Mutations in a minibinder against the pilus chaperone PapD, and what each did to the predicted interface

The target is the P pilus assembly protein, chaperone PapD, from Bacteroidales.

Target sequence: MKTRNLLIALIGFFPASIMAQSDFVIEAVYLSCDSTIFIHLVNNTDKPMRIRNSFLDIGSGSHVQFILKDKAGKEITVYDAVFYEGVNYQRFVDISPRSSKTIRYPLQFLVPSSRNVSEIYSVDASCFISYSIPEKNIYENIHKVLTINTKQDLMIYPGYDRYAKRMIITLNNASDHEISVRNPSSAVKFELLNQQGAKFATRSYPFIIKGSGAPSVIKIAPKSSVILEYSFSQIAAGLADPSQVISVEAHFSAYYDIPAKNVTNAFSGRTYTFDAK

Starting binder sequence: MKKKVIFNITFKDGETVRIPIEVEGVSEKDLENVEEQSGENVDYAIYSIPTSSKDLVVRVKGAKKVEVKIEDID

A model of the two together, with the target as the first chain:
Amino acid sequence: MKTRNLLIALIGFFPASIMAQSDFVIEAVYLSCDSTIFIHLVNNTDKPMRIRNSFLDIGSGSHVQFILKDKAGKEITVYDAVFYEGVNYQRFVDISPRSSKTIRYPLQFLVPSSRNVSEIYSVDASCFISYSIPEKNIYENIHKVLTINTKQDLMIYPGYDRYAKRMIITLNNASDHEISVRNPSSAVKFELLNQQGAKFATRSYPFIIKGSGAPSVIKIAPKSSVILEYSFSQIAAGLADPSQVISVEAHFSAYYDIPAKNVTNAFSGRTYTFDAK
Amino acid sequence: MKKKVIFNITFKDGETVRIPIEVEGVSEKDLENVEEQSGENVDYAIYSIPTSSKDLVVRVKGAKKVEVKIEDID
Repeated sequence: MKTRNLLIALIGFFPASIMAQSDFVIEAVYLSCDSTIFIHLVNNTDKPMRIRNSFLDIGSGSHVQFILKDKAGKEITVYDAVFYEGVNYQRFVDISPRSSKTIRYPLQFLVPSSRNVSEIYSVDASCFISYSIPEKNIYENIHKVLTINTKQDLMIYPGYDRYAKRMIITLNNASDHEISVRNPSSAVKFELLNQQGAKFATRSYPFIIKGSGAPSVIKIAPKSSVILEYSFSQIAAGLADPSQVISVEAHFSAYYDIPAKNVTNAFSGRTYTFDAK
Repeated sequence: MKKKVIFNITFKDGETVRIPIEVEGVSEKDLENVEEQSGENVDYAIYSIPTSSKDLVVRVKGAKKVEVKIEDID
């Protein structure tokens, strides 16, 4: 992604802001352990952000529409009876600088009583969001469709803390059985991007468990999580000038087994990009 | 104390959606107000349940019937 208003003049003043990260990010995940869809609304700016809240009323502001699909990809009717929590009923939802808000939609409450949650294999979350950054005089309406696979056993939730300069990743076992995750030295790939947006360096690591290291197999108990941690100095290892790193594209590749279910070499992957500055 | 607020929503084709919500920190008057909002031919309704820590919201459109029932949790 890139943003910036304009390329206006050839007199040597090309705005570096064309290379800026998106101000507002929408992410959606499904946690089978909670049977819940989570919509994360992320303010990537250093200014307060305001979401026009119409999760209470379709068509006048921000809302989410769901399309549920079965194993064959056939739509399952979604009726207009929606429960959600995580935001209040106020006309506006404020998101602090560099912060997020999460809205929860239990999948069970979207599925009609004649159907079963187990029939759902994917969910399209069609997100219509009206946001503003009043201090920058920015007012935007965006539409983004997020597709969620509801049959993954292992979920990957990355995050980067810019102040602590640490990446924290949760590997969540959503199943009722122990998962064995294979841990090769290529499990994580960090691609380092410079000011021009060019990938100039690559680093590969196994999954590194916070406080425990990198065993060759990571066993995750049923309905449990393991936390991975990488410092920025590890991500930028061996650079003479780490300040050259403007952003990082992280690729997580988890191959796992669930012996109790005769599942071998299943895959869960995630790509996550963060601003290093 | 903990209560369970159960929404049973029937749509015009006969299909139902059931939304059972556990709540705590909600006044008995607020629960009575929500329960009294049961009705038929509900074109549009928003049911807000203010708890001590967060708001819980149910939105319904185009329902033939909405039943709201409150139960104690043992």

Every structure and every outcome described here is a prediction model's view of the interface, not a lab measurement.

The first mutant was E15R/V17A/I46V, and it was predicted to bind much worse, so the starting design stayed the parent sequence. In the parent, E15 on the binder's second strand touched target Y79, P112 and S114, and its side chain hydrogen-bonded to S114 and to the backbone of S113 and S114. V17 packed against target A81, and I46 on strand 3 against target L56. The model gave no reliable placement for the mutant, so its new contacts are unknown. Arginine reverses the charge at 15, which may have cost those hydrogen bonds, but the three mutations can't be separated.

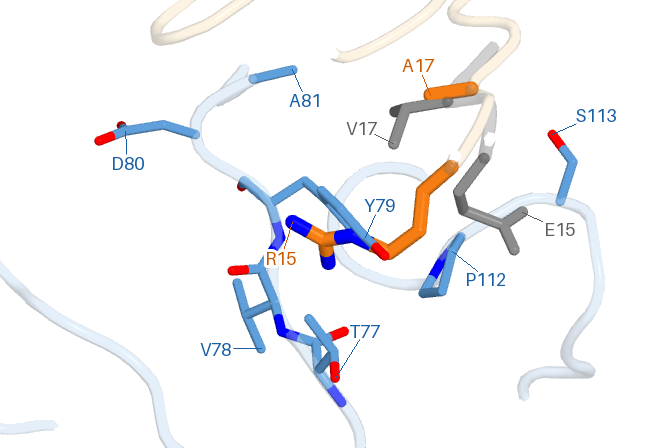
E15R and V17A laid onto the parent's pose, near target Y79, A81, P112 and S113, with the old side chains gray, the new ones orange and the target's residues blue. Throughout, dashed lines are the polar contacts of just the one model drawn; a bond that most other predictions lack is treated as absent in the text.

Next came V17D/Y44F/R59K. The modelled interface deteriorated badly, and the parent was kept. V17 had been resting on target A81, Y44 on target D57, and R59 on strand 4 formed a salt bridge with target D80 as well as a backbone-to-backbone hydrogen bond with V82. A likely contributor is V17D, which puts a charge where a small greasy side chain had met an alanine.

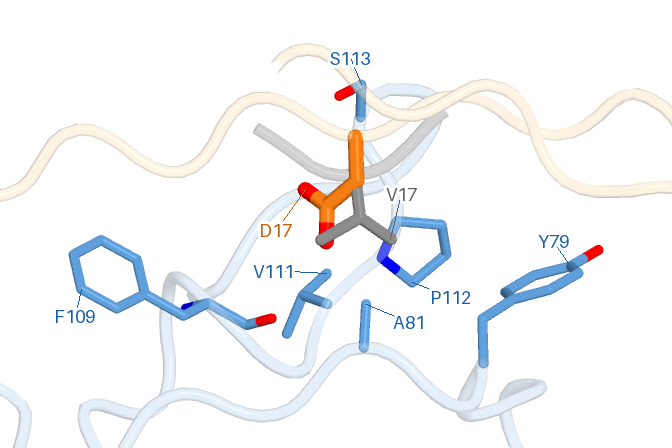
V17D laid onto the parent's pose, near target Y79, A81, F109 and V111.

The mutant F11L/I46G/K61L was far less likely to bind, by the model, and was dropped. F11 on strand 1 had covered target Y79, D80 and A81. I46 had touched target L56, and K61, near the end of strand 4, had lain along target D80 while pairing with it backbone to backbone. One plausible reason is that leucine at 61 sets an uncharged, greasy side chain beside an acidic residue.

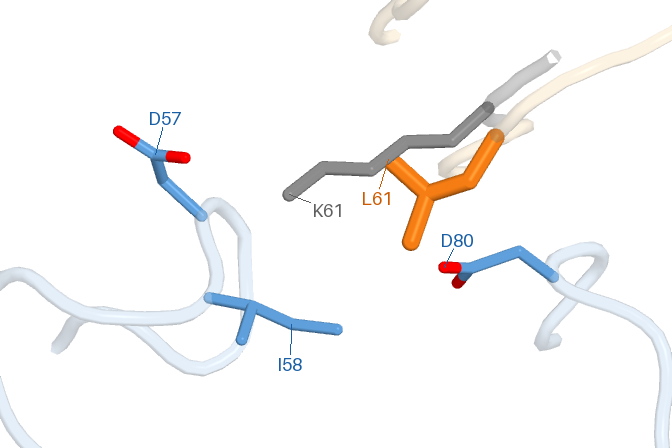
K61L laid onto the parent's pose, near target D57, I58 and D80.

F11M/Y44H/K61I hit two of the same positions, and predicted affinity again fell steeply, leaving the parent unchanged. The contacts at stake were F11 with target Y79, D80 and A81, Y44 with target D57, and K61 with target D80. Methionine is greasy but not aromatic, so it may be a poor stand-in for the phenylalanine ring against Y79. Which mutation did the most damage can't be told.

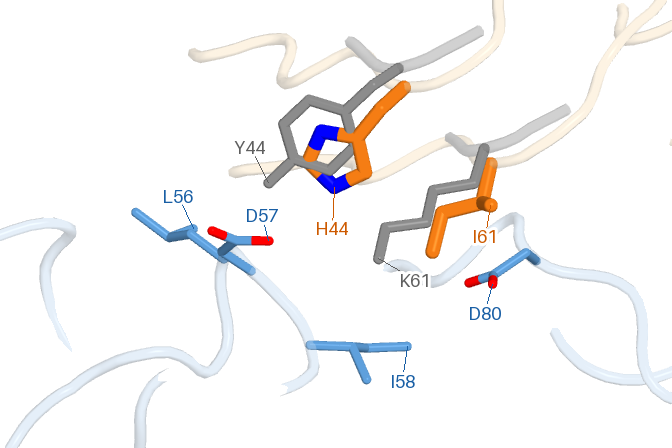
K61I and Y44H laid onto the parent's pose, near target L56, D57, I58 and D80.

S48P/K54A/D55R moved to the other end of the site and was predicted to be very harmful; the parent stood. K54, in the loop before strand 4, had made a salt bridge with target E85, and its neighbour D55 had packed on target N88. S48 had only a marginal contact with target Y89. Alanine can't form the salt bridge, which probably hurt, though proline and a reversed charge at 55 arrived at the same time.

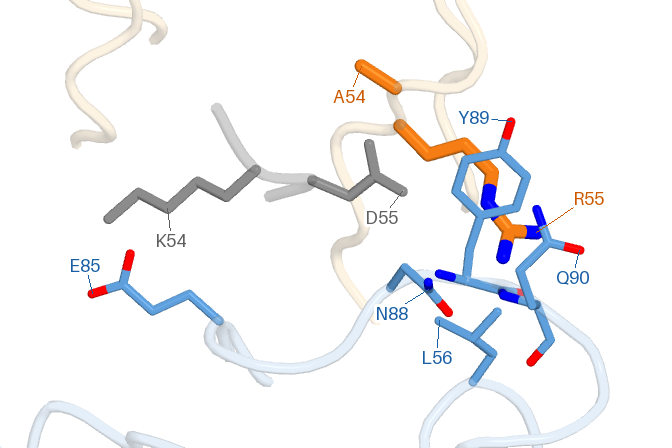
D55R and K54A laid onto the parent's pose, near target E85, N88 and Y89.

With E15I/T16Y/Y44W, the model expected far weaker binding, and the parent carried on. Besides the E15 hydrogen bonds to target S113 and S114, this mutant altered T16, which held target S113 through both its backbone and its side chain. Y44 had packed on target D57. Isoleucine has no polar group to replace the glutamate's hydrogen bonds, a reasonable partial explanation for the drop.

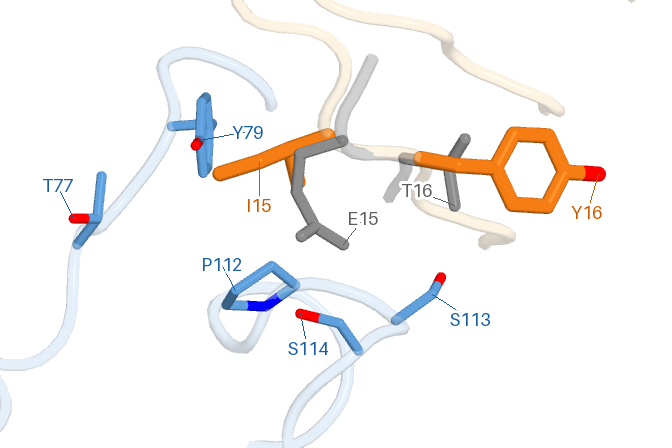
E15I and T16Y laid onto the parent's pose, near target Y79, P112, S113 and S114.

I9V/F11H/E15Y also came out much worse in the predictions and was not carried forward. I9 had packed on target A81, F11 on target Y79, D80 and A81, and E15 had its contacts around target Y79, P112, S113 and S114. I9V is a mild change, one greasy side chain for a slightly smaller one. The other two are larger departures: histidine is more polar than phenylalanine, and tyrosine lacks the glutamate's charge. That makes them the likelier culprits, without proving it.

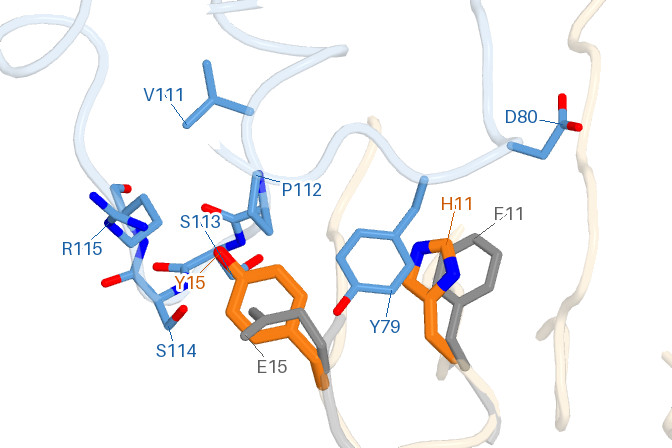
E15Y and F11H laid onto the parent's pose, near target Y79, D80, P112, S113 and S114.

S38G/Y44S/L56Y was predicted to be close to harmless: about level with the parent, which was retained. S38 had no steady contact with the target before or after. Y44 lost its packing on target D57 when it became serine. Y56 kept the contacts L56 had made with target F83 and E85, perhaps because tyrosine is also largely hydrophobic. Elsewhere, binder S48 gained a contact with target Y89 while V58 lost one with F83.

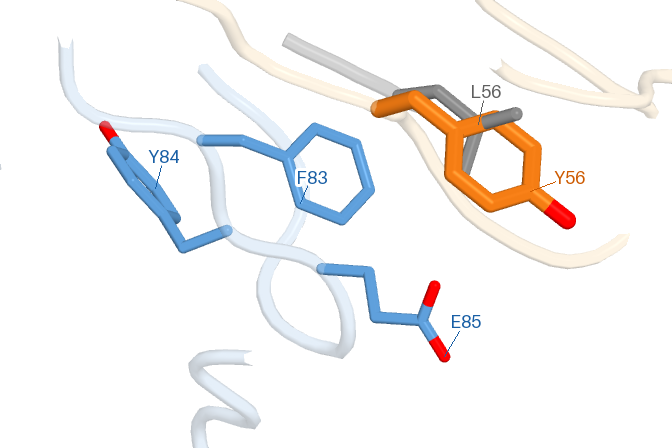
L56Y near target F83, Y84 and E85.

The double mutant F11M/E15S was predicted to bind much worse, so the parent sequence held. It combined the loss of the aromatic ring over target Y79, D80 and A81 with the loss of the glutamate that hydrogen-bonded around target S113 and S114. Serine is polar but much shorter and uncharged, so it may not reach the same partners. The pair doesn't show which loss mattered more.

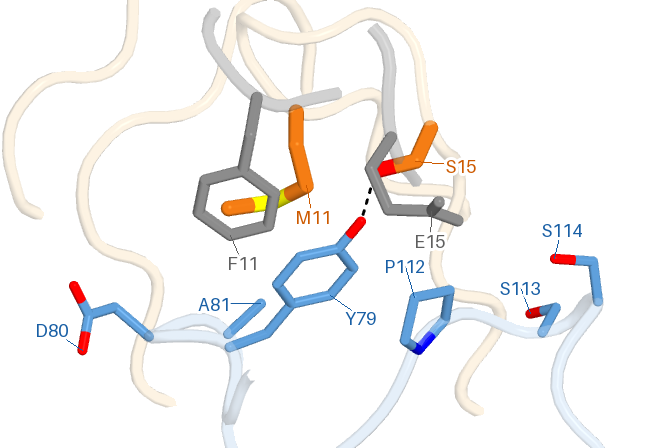
E15S and F11M near target Y79, D80, A81, S113 and S114.

For T16A/V17A/D55E, the modelled interface again deteriorated sharply, and the parent was kept. T16A removes the hydroxyl whose side chain had hydrogen-bonded to target S113, and V17A trims the contact with target A81. D55E keeps the negative charge but is longer, at a spot that packed on target N88. The lost hydroxyl is a sensible suspect, but no more than that.

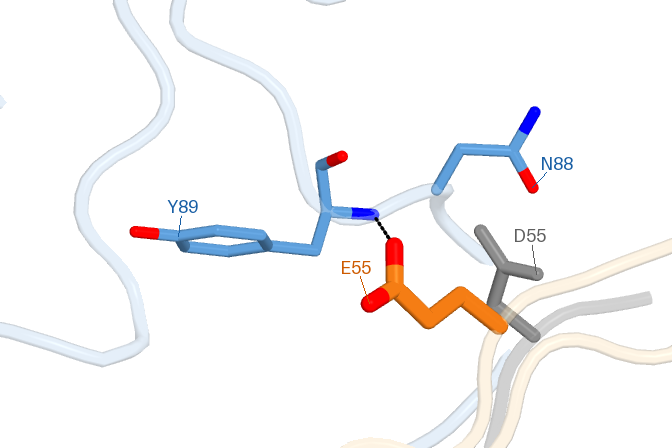
D55E near target N88 and Y89.

I46T/R59K was predicted to be helpful, and it became the new parent sequence. T46 gave up target L56 and packed on target Y89 instead. K59 no longer made the salt bridge with target D80, but it kept the backbone pairing with V82, packed on target I58, and its side chain hydrogen-bonded to the backbone of L56. Lysine retains arginine's positive charge, and the new contacts may have made up for the lost salt bridge. The two mutations were not separated.

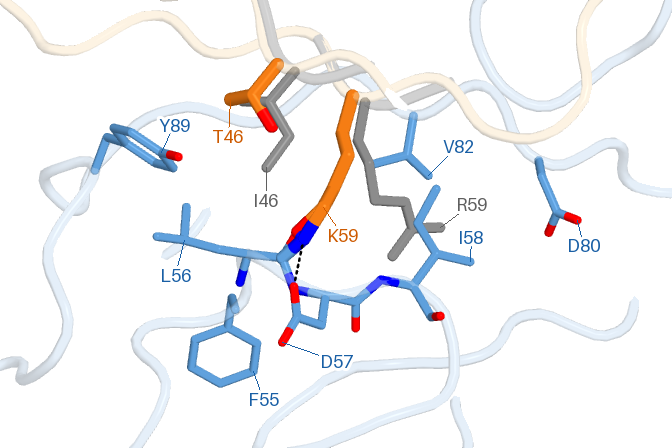
R59K and I46T near target L56, I58, D80, V82 and Y89.

On that parent, V17Q/K54H/L56K improved the modelled interface further and was carried forward. V17 had packed on target Y79 and A81; Q17 hydrogen-bonded to the backbone of A81 and F109 and packed on V111 and P112. K54 had paired with target E85 but sat near the like-charged R104. H54 packed on E85, G86 and V87 and hydrogen-bonded to R104 and the backbone of G86. K56 kept the contact with target F83 and added a salt bridge with E85. The side chain of D55 also gained a hydrogen bond to the backbone of Y89, while F11 lost its contact with D80. Opposite charges at 56 and E85 fit the gain, though credit is shared.

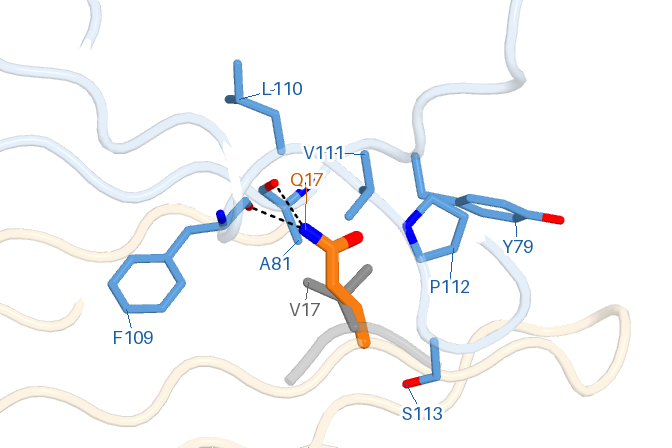
V17Q near target Y79, A81, F109, V111 and P112.

E15M/K56E/K61L, made on the updated parent, was much less likely to bind, by the model, and was discarded. E15 still held target S113 and S114, K56 had its salt bridge with target E85, and K61 lay along target D80. K56E sets one negative charge against another, a probable source of repulsion. Methionine at 15 also can't replace the glutamate's hydrogen bonds.

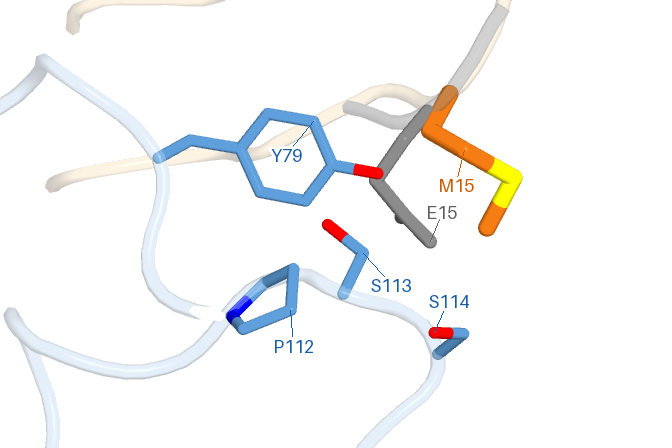
E15M laid onto the parent's pose, near target Y79, P112, S113 and S114.

K56H/V60H was predicted to be strongly harmful too, and the parent remained. Here the new contacts could be read. H56 still packed on target F83 but had a hydrogen bond to E85 in place of the salt bridge. H60 packed on target A81, where V60 had made only slight contact. K59 gained target F55. Against that, H54 lost its hydrogen bonds to R104 and the backbone of G86, and the backbone of D55 lost its bond to N88. These losses may explain the fall, though not clearly its size.

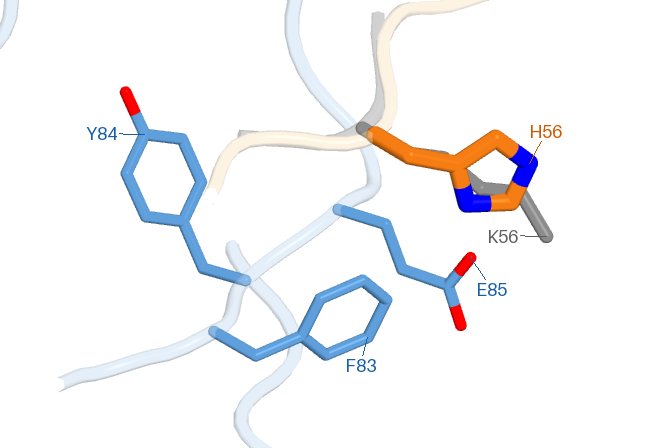
K56H near target F83, Y84 and E85.

In T10E/F11W/Q37K, predicted affinity rose, and this mutant became the parent sequence. W11 packed on target Y79, D80 and A81, where F11 had reached only Y79 and A81. Neither position 10 nor position 37 had a steady contact with the target before or after. Q17 lost its hydrogen bond to the backbone of A81. Tryptophan's larger aromatic surface is a plausible reason for the gain, but the contacts don't show whether E10 and K37 contributed.

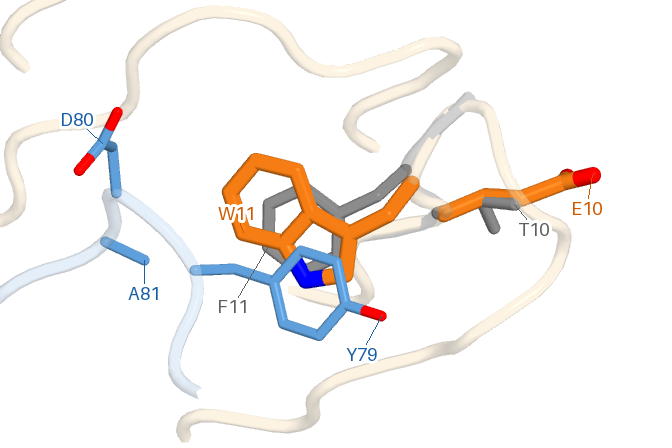
F11W and T10E near target Y79, D80 and A81.

That last mutant is the best design overall, predicted to bind far better than the starting one. It carries T10E, F11W, V17Q, Q37K, I46T, K54H, L56K and R59K.

Final binder sequence: MKKKVIFNIEWKDGETQRIPIEVEGVSEKDLENVEEKSGENVDYATYSIPTSSHDKVVKVKGAKKVEVKIEDID

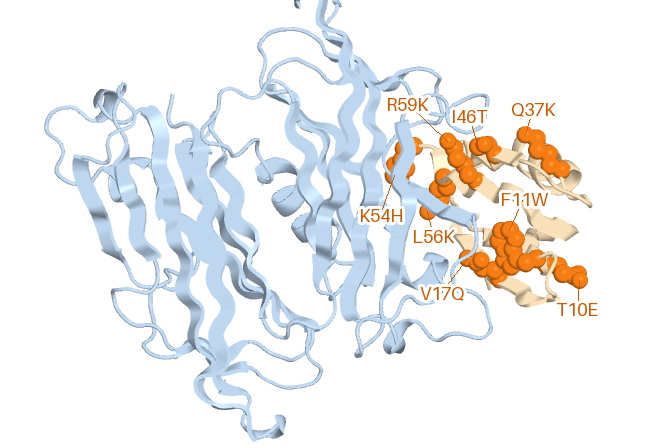
The whole final complex, with the target pale blue, the binder pale orange, and the side chains that differ from the start shown as orange spheres.

Taken together, the predictions favor a binder that lines up its fourth strand with target D80, V82 and Y84, and its second strand with S113. At 11, they favor a large aromatic side chain over target Y79, D80 and A81: tryptophan appeared in an improved mutant, while leucine, methionine and histidine appeared only in much worse ones. At 15, keep the glutamate that hydrogen-bonds to S114 and its neighbourhood; arginine, isoleucine, tyrosine, serine and methionine all came with steep losses, though never alone. Keep T16 as well, since tyrosine and alanine both coincided with failures.

At 17, a polar, uncharged glutamine looks better than alanine or aspartate. Near target E85 and R104, histidine at 54 and lysine at 56 suit the site; avoid a negative charge at 56, and be wary of histidine there. Keep D55 by N88 and Y89, and K61 beside D80, as every replacement tried sat in a much worse mutant. Threonine at 46 looks favorable next to Y89, whereas valine and glycine there appeared only in failures. Lysine at 59 seems acceptable, having occurred in both a poor mutant and an improved one. Y44 looks less critical, because serine there came with almost no predicted change. Most of these mutations were made in groups, so single mutants would be the natural way to find out which ones matter.